Client: The target is HisH, a subunit of imidazole glycerol phosphate synthase from Marinimicrobia bacterium: MNKRYALIGIVDYGAGNIGSLSNALTHLQIKHEISSTPKKLSICDGIILPGVGAFQAAIQKLENCDLIPFLKDWAISNKPFLGICLGMQLMLDSSEEDGEHEGLGLIKGKVSPLVDPPRSIHIGWNLVKPVQSFRALQKSEYAYFVHSFACYPEDVDIVIGVTTYGDQFTSMFKRKNMIGVQFHPEKSQRFGLKLLKEFSNKLI

The starting nanobody, numbered sequentially along its chain, is: EVQLQASGGGLVQAGGSLRLSCAASRSLLVFPTMGWYRQAPGKQRELVASINSRGTTNYPDSVKGRFAISRDNAENTVYLQMNSLKPEDTAVYYCNTEYGFGRQFWGQGTQVTVSS

Structure prediction before any mutation:
Amino acid sequence: MNKRYALIGIVDYGAGNIGSLSNALTHLQIKHEISSTPKKLSICDGIILPGVGAFQAAIQKLENCDLIPFLKDWAISNKPFLGICLGMQLMLDSSEEDGEHEGLGLIKGKVSPLVDPPRSIHIGWNLVKPVQSFRALQKSEYAYFVHSFACYPEDVDIVIGVTTYGDQFTSMFKRKNMIGVQFHPEKSQRFGLKLLKEFSNKLI
Amino acid sequence: EVQLQASGGGLVQAGGSLRLSCAASRSLLVFPTMGWYRQAPGKQRELVASINSRGTTNYPDSVKGRFAISRDNAENTVYLQMNSLKPEDTAVYYCNTEYGFGRQFWGQGTQVTVSS
Repeated sequence: MNKRYALIGIVDYGAGNIGSLSNALTHLQIKHEISSTPKKLSICDGIILPGVGAFQAAIQKLENCDLIPFLKDWAISNKPFLGICLGMQLMLDSSEEDGEHEGLGLIKGKVSPLVDPPRSIHIGWNLVKPVQSFRALQKSEYAYFVHSFACYPEDVDIVIGVTTYGDQFTSMFKRKNMIGVQFHPEKSQRFGLKLLKEFSNKLI
Repeated sequence: EVQLQASGGGLVQAGGSLRLSCAASRSLLVFPTMGWYRQAPGKQRELVASINSRGTTNYPDSVKGRFAISRDNAENTVYLQMNSLKPEDTAVYYCNTEYGFGRQFWGQGTQVTVSS
């Protein structure tokens, strides 16, 4: 059998704990390359844009690595593209975190503070409820969240999953090749590992 | 595109009841706020009931205690139970959803006529 396994690029721009994501992919026996350079990432079959921390700082770090044109080109290439937590948020037009800051502009919509949350930071396990058919999310699943801002896509048709913490917010979207998740699949046990595996196998 | 189909209108005697239904083409879970509005001839469209994602309802004084909005997420349907109907409730009733920052979707109206 002469099948080639997918190579997944993890975009390392100096924000977030890439180790946990790498460990999850290794556990799943998924080949991956961690890189901050467009040249190394361009040979991958799919990419994951991770991140934690401040929106504006992450955009600046992406710029410093010359990654912004690469990420925009990848988005139109129709190759698999997964944004995780802050990485999901970076895909939108803009964010209100610490002012008004432009995002990558890949998904129409805005990142805004959680509305009426019980606590200012959403930390812990919560349900991701499907709002349309999606292979990796056929029923409500628990996932691990840590965030104070959420994505509000303009196009309702790309919303795959929603979560309630105070008011409801988008916890998962898919538009063509682009998938965004607000939770951390690398920390979400069975559901998170299933999502990473199906993404890497191009099943979603 | 989001589509809303309102039904259940008709002719009813004063004091009677009607139940309106609004079927959505998308999961109701995606919409933070849903509502019913009405428009009588020569008047502006006015809110008669709303319900948010938490189940909090709101009614104007003209219908409070007589109308009840509810949602059935499994059936993707919003209901308006109208009791103790009066001739001044005669109008075309529209269902509505909101999404994002002020984007609204409207259904086709259903006529409610209350005879004296």

Consultant: All the structures and binding outcomes here are computed, not measured.

Client: What does L29W do in the binder's CDR1?

Consultant: It is expected to hurt badly. L29 hydrogen-bonds through its backbone to the target's Q168, whereas the tryptophan design finds no reliable binding position. The bulky ring may not fit where the backbone needs to lie.

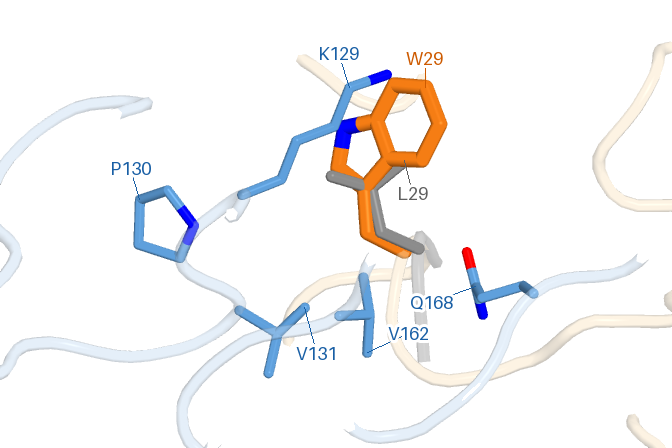
L29W near target K129, V131 and Q168, with the old side chain gray, the new one orange and target residues blue. Each close-up shows one of several predicted models, with close polar atoms joined by dashes; the text follows the consensus of the predictions, so the two can differ.

Client: How about G100W, in CDR3?

Consultant: That swap is expected to help, and this design becomes the current lead. Glycine makes no lasting contact, while tryptophan rests against the target's Y152, plausibly burying more surface. The binder's F101 trades Y152 for target E154, and its L29 gains target K129.

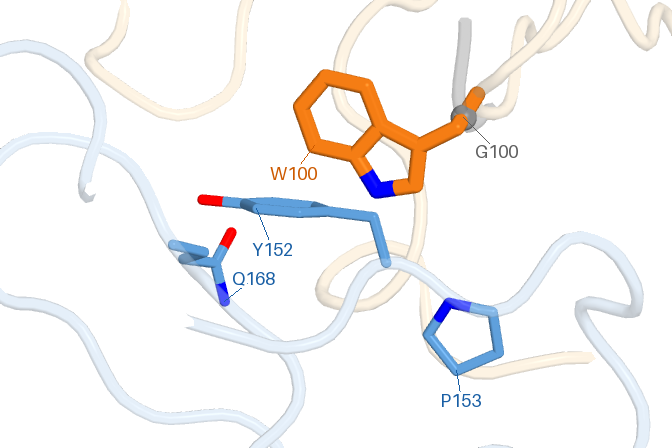
G100W with target Y152, P153 and Q168.

Client: Keeping W100 as the baseline, what if we make V30M and W100S together?

Consultant: Expect the pair to hurt severely. In CDR1, V30 nestles among the target's V131, V156 and V159, and W100 covers target Y152. With a longer methionine and a small, polar serine, no convincing complex emerges. Either swap could be responsible.

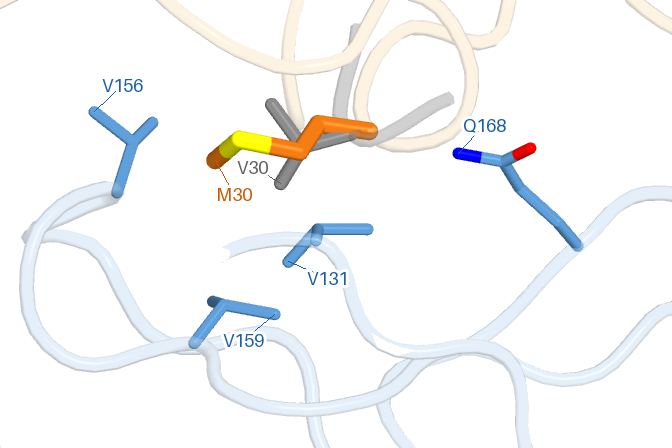
V30M with target V131, V156, V159 and Q168.

Client: And S27G in CDR1 with Y99T in CDR3?

Consultant: They are expected to hurt a great deal. S27 touches target V131, while Y99 lies along target E154, D155 and V156 and hydrogen-bonds to the backbone of P153. Both replacements remove side-chain surface, and the binder's placement becomes uncertain. Their effects can't be separated here.

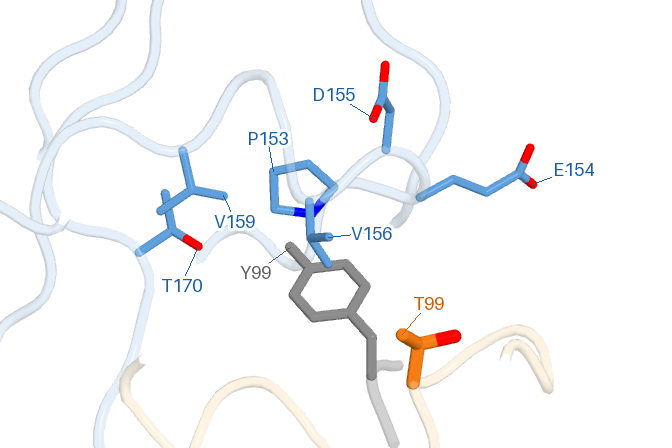
Y99T with target P153 through V156, V159 and T170.

Client: What about Y99V alone?

Consultant: This is also expected to hurt badly, leaving no dependable arrangement of the two proteins. Valine is hydrophobic, but probably too short to cover the target's E154 to V156 stretch as tyrosine does.

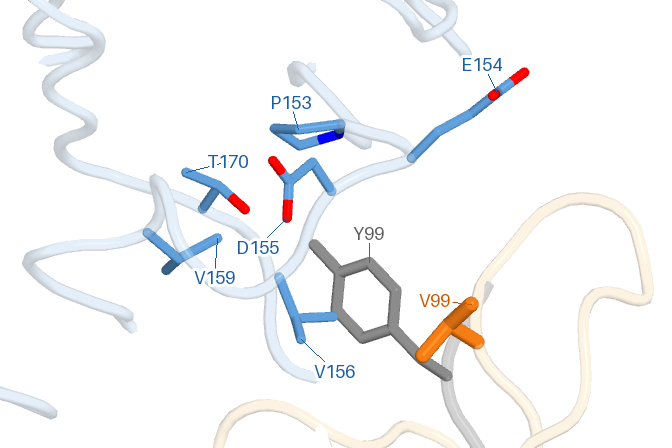
Y99V with target P153 through V156, V159 and T170.

Client: How do R26N and S27Y fare in CDR1?

Consultant: Together they are expected to hurt heavily. R26 forms a salt bridge with target D157, which neutral asparagine cannot replace, and tyrosine adds bulk where S27 meets target V131. The prediction settles on no clear complex, so lost charge and crowding both remain possible explanations.

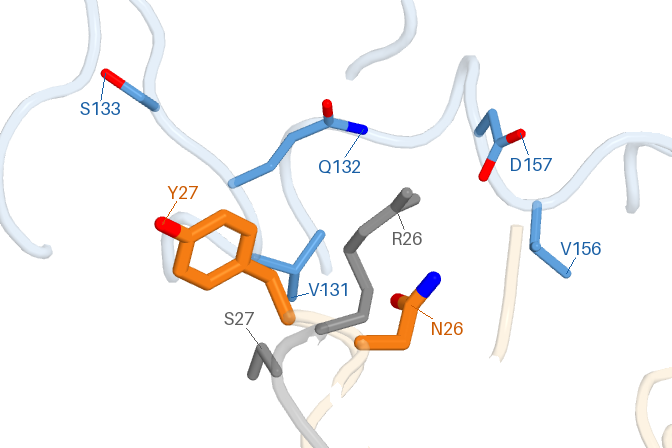
R26N and S27Y with target V131, Q132, S133, V156 and D157.

Client: What happens with Y99R?

Consultant: It is expected to hurt a lot. The target's E154 and D155, both touched by tyrosine, are acidic, yet arginine yields no trustworthy binding mode. I infer that a flexible, charged chain is a poor substitute for a ring that also rests on target V156.

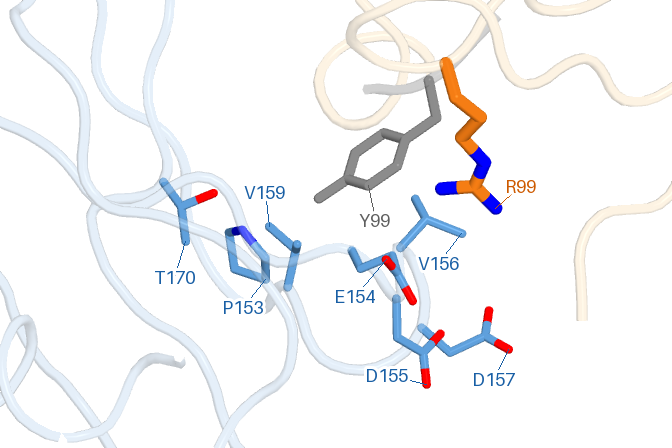
Y99R laid onto the earlier design's pose, with target P153 through D157, V159 and T170.

Client: Take F31L in CDR1 with R103P in CDR3.

Consultant: That combination is expected to hurt sharply. F31 only grazes target V156, while R103 hydrogen-bonds to the backbone of target E154. The variant has no well-defined position on the target. Proline lacks hydrogen-bond donors and may distort the loop, but F31 could also support the binder's own fold.

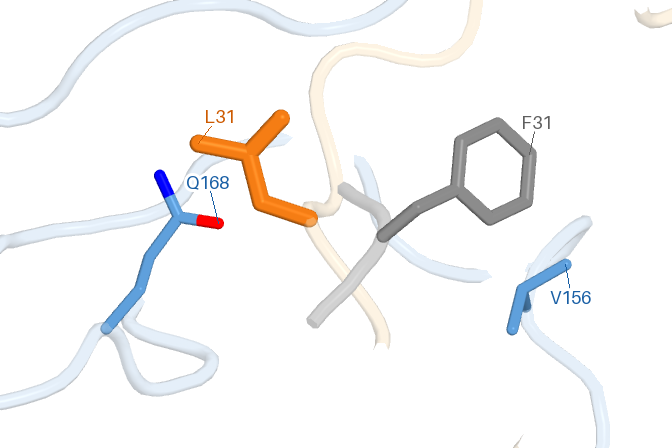
F31L with target V156 and Q168.

Client: What does S53K do in CDR2?

Consultant: It is expected to hurt. Serine just brushes target D167 and Q168, and lysine settles against Q168. The binder's W100 gains target Q168 and F169, and F101 regains Y152. However, R54 loses its salt bridges to target D116 and D167, and L29 leaves K129. Lysine may displace its neighbor, though the contacts don't establish which change costs most.

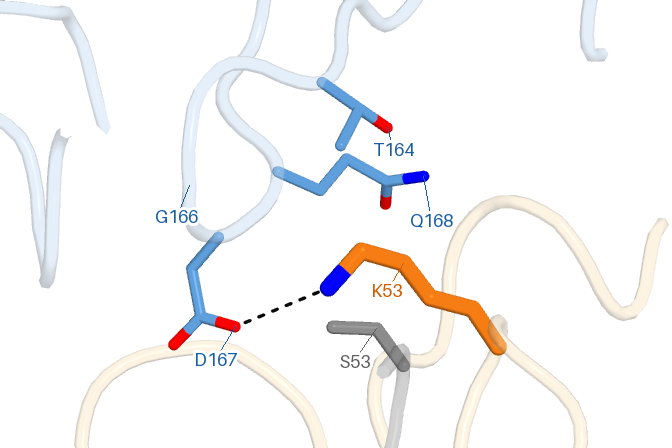
S53K with target T164, G166, D167 and Q168.

Client: And Y99M with F105V, both in CDR3?

Consultant: These are expected to hurt considerably. Y99 and F105 both lean on target V156, and without the two rings no credible complex forms. Methionine and valine keep the hydrophobic character but not the flat shape, which may matter at either position.

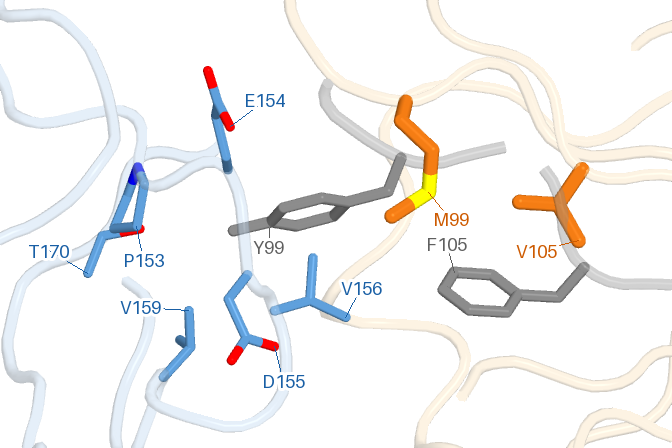
Y99M and F105V with target P153 through V156, V159 and T170.

Client: Where does Y99H land?

Consultant: It is expected to hurt greatly. Histidine is aromatic and can donate a hydrogen bond, yet tyrosine's fit along target P153 to V156 gives way to an unresolved placement. Its ring is presumably too small or too polar.

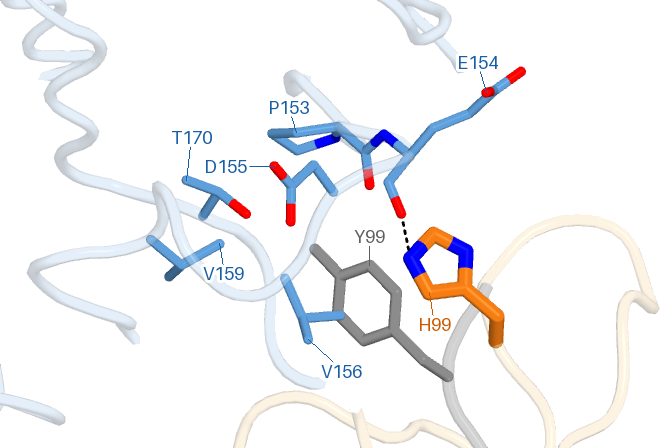
Y99H with target P153 through V156, V159 and T170.

Client: What about R54Y, in CDR2?

Consultant: It is expected to make little difference, so the current lead stays. Tyrosine gives up the salt bridges to target D116 and D167, but lies against T164 and G166 and hydrogen-bonds to the G166 backbone. The binder's W100 gains target F169, F101 moves from E154 to Y152, and L29 loses K129. These exchanges apparently balance, so the salt bridges look replaceable.

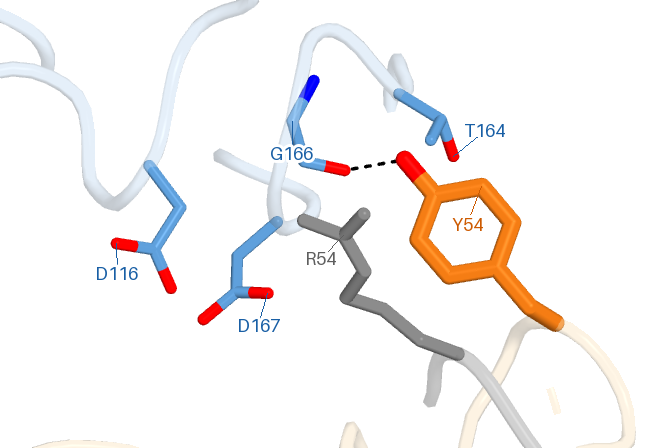
R54Y with target D116, T164, G166 and D167.

Client: How does L29S compare?

Consultant: That one is expected to hurt badly. Serine keeps the backbone hydrogen bond to target Q168 and forms another hydrogen bond to K129, where leucine simply packs. The polar bond seemingly cannot make up for the lost hydrophobic bulk.

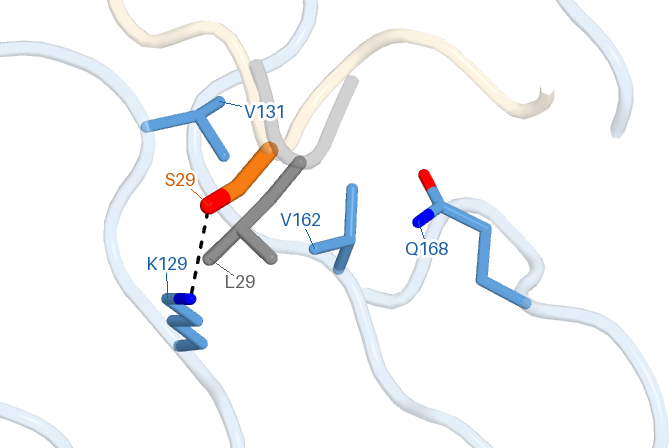
L29S with target K129, V131, V162 and Q168.

Client: And F101H with R103H, in CDR3?

Consultant: The pair is expected to help, making this the current lead. F101 touches target G109, K110 and E154, whereas H101 sits against Y152 and E154 and hydrogen-bonds to the Y152 backbone. H103 rests on E154 in place of arginine's backbone hydrogen bond. The binder's W100 also spreads onto target P153, Q168 and F169. Small polar rings may suit this polar edge, though neither swap can be credited alone.

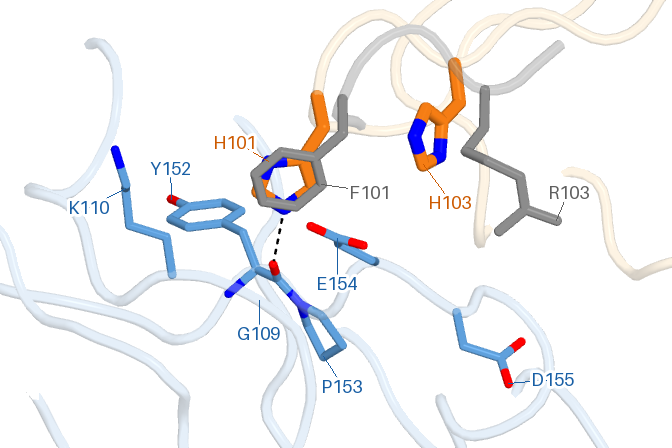
F101H and R103H with target G109, K110 and Y152 through D155.

Client: With both histidines carried forward, what does L29I do?

Consultant: It is expected to hurt. Isoleucine preserves the backbone bond to target Q168 and shifts from K129 onto V131 and V162, while the binder's F31 gains target V156 and H101 gains K110. Those contacts don't explain the decline. Branching next to the backbone may strain the loop, which would fit a preference for leucine's particular shape.

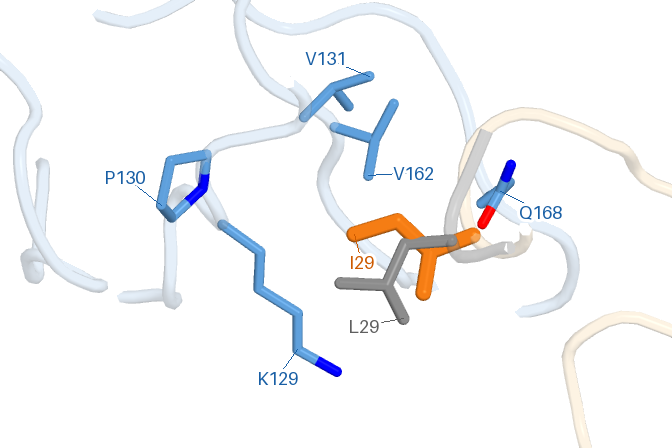
L29I with target K129, P130, V131, V162 and Q168.

Client: What comes of Y99F?

Consultant: This swap is expected to help, and it gives a new current lead. Removing the hydroxyl ends the contact and hydrogen bond with target P153, but the ring stays on E154, D155 and V156 and reaches V159. The binder's framework residue E1 also gains a backbone hydrogen bond to target D157. Given the other replacements at 99, the six-membered ring seems to matter more than the hydroxyl.

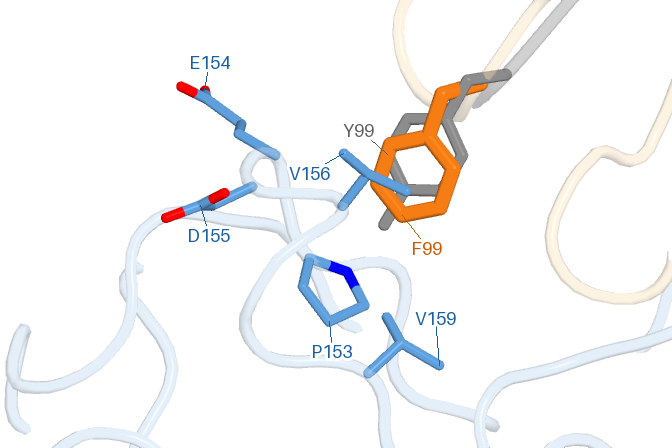
Y99F with target P153 through V156 and V159.

Client: Which design is best overall?

Consultant: The one combining Y99F, G100W, F101H and R103H. It is predicted to bind far better than the starting nanobody, with moderate confidence in the modelled interface.

Its sequence is: EVQLQASGGGLVQAGGSLRLSCAASRSLLVFPTMGWYRQAPGKQRELVASINSRGTTNYPDSVKGRFAISRDNAENTVYLQMNSLKPEDTAVYYCNTEFWHGHQFWGQGTQVTVSS

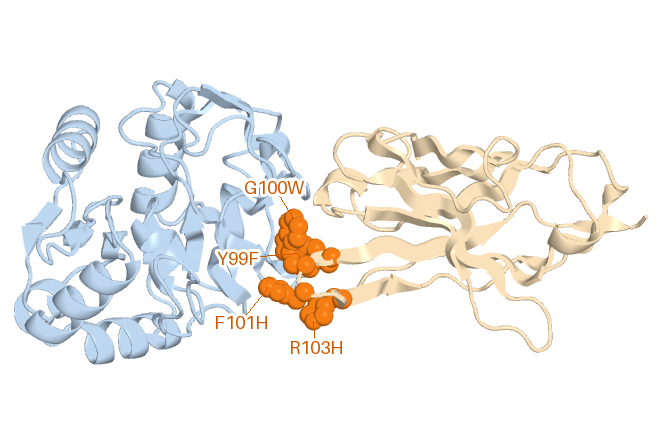
The whole final complex, with the target pale blue, the binder pale orange and side chains that differ from the start as orange spheres.

Client: So what does this target want from a binder?

Consultant: The predictions favor aromatic coverage from CDR3. Binder position 99 does best with phenylalanine over target E154 to V156 and V159, with tyrosine next. Position 100 favors tryptophan across target Y152, P153, Q168 and F169. Histidines at 101 and 103, judged as a pair, suit the edge around target Y152 and E154.

In CDR1, they favor leucine at 29, with its backbone bonded to target Q168. The best design also keeps V30 in the target's valine patch, R26 against target D157, S27 on target V131 and, in CDR3, F105 on target V156, although none of these is changed in isolation. In CDR2, serine is preferred to lysine at 53, while 54 accepts arginine or tyrosine.

The predictions argue against tryptophan, serine or isoleucine at 29, against valine, arginine or histidine at 99, and against assuming that a positive charge helps simply because the nearby target surface is acidic.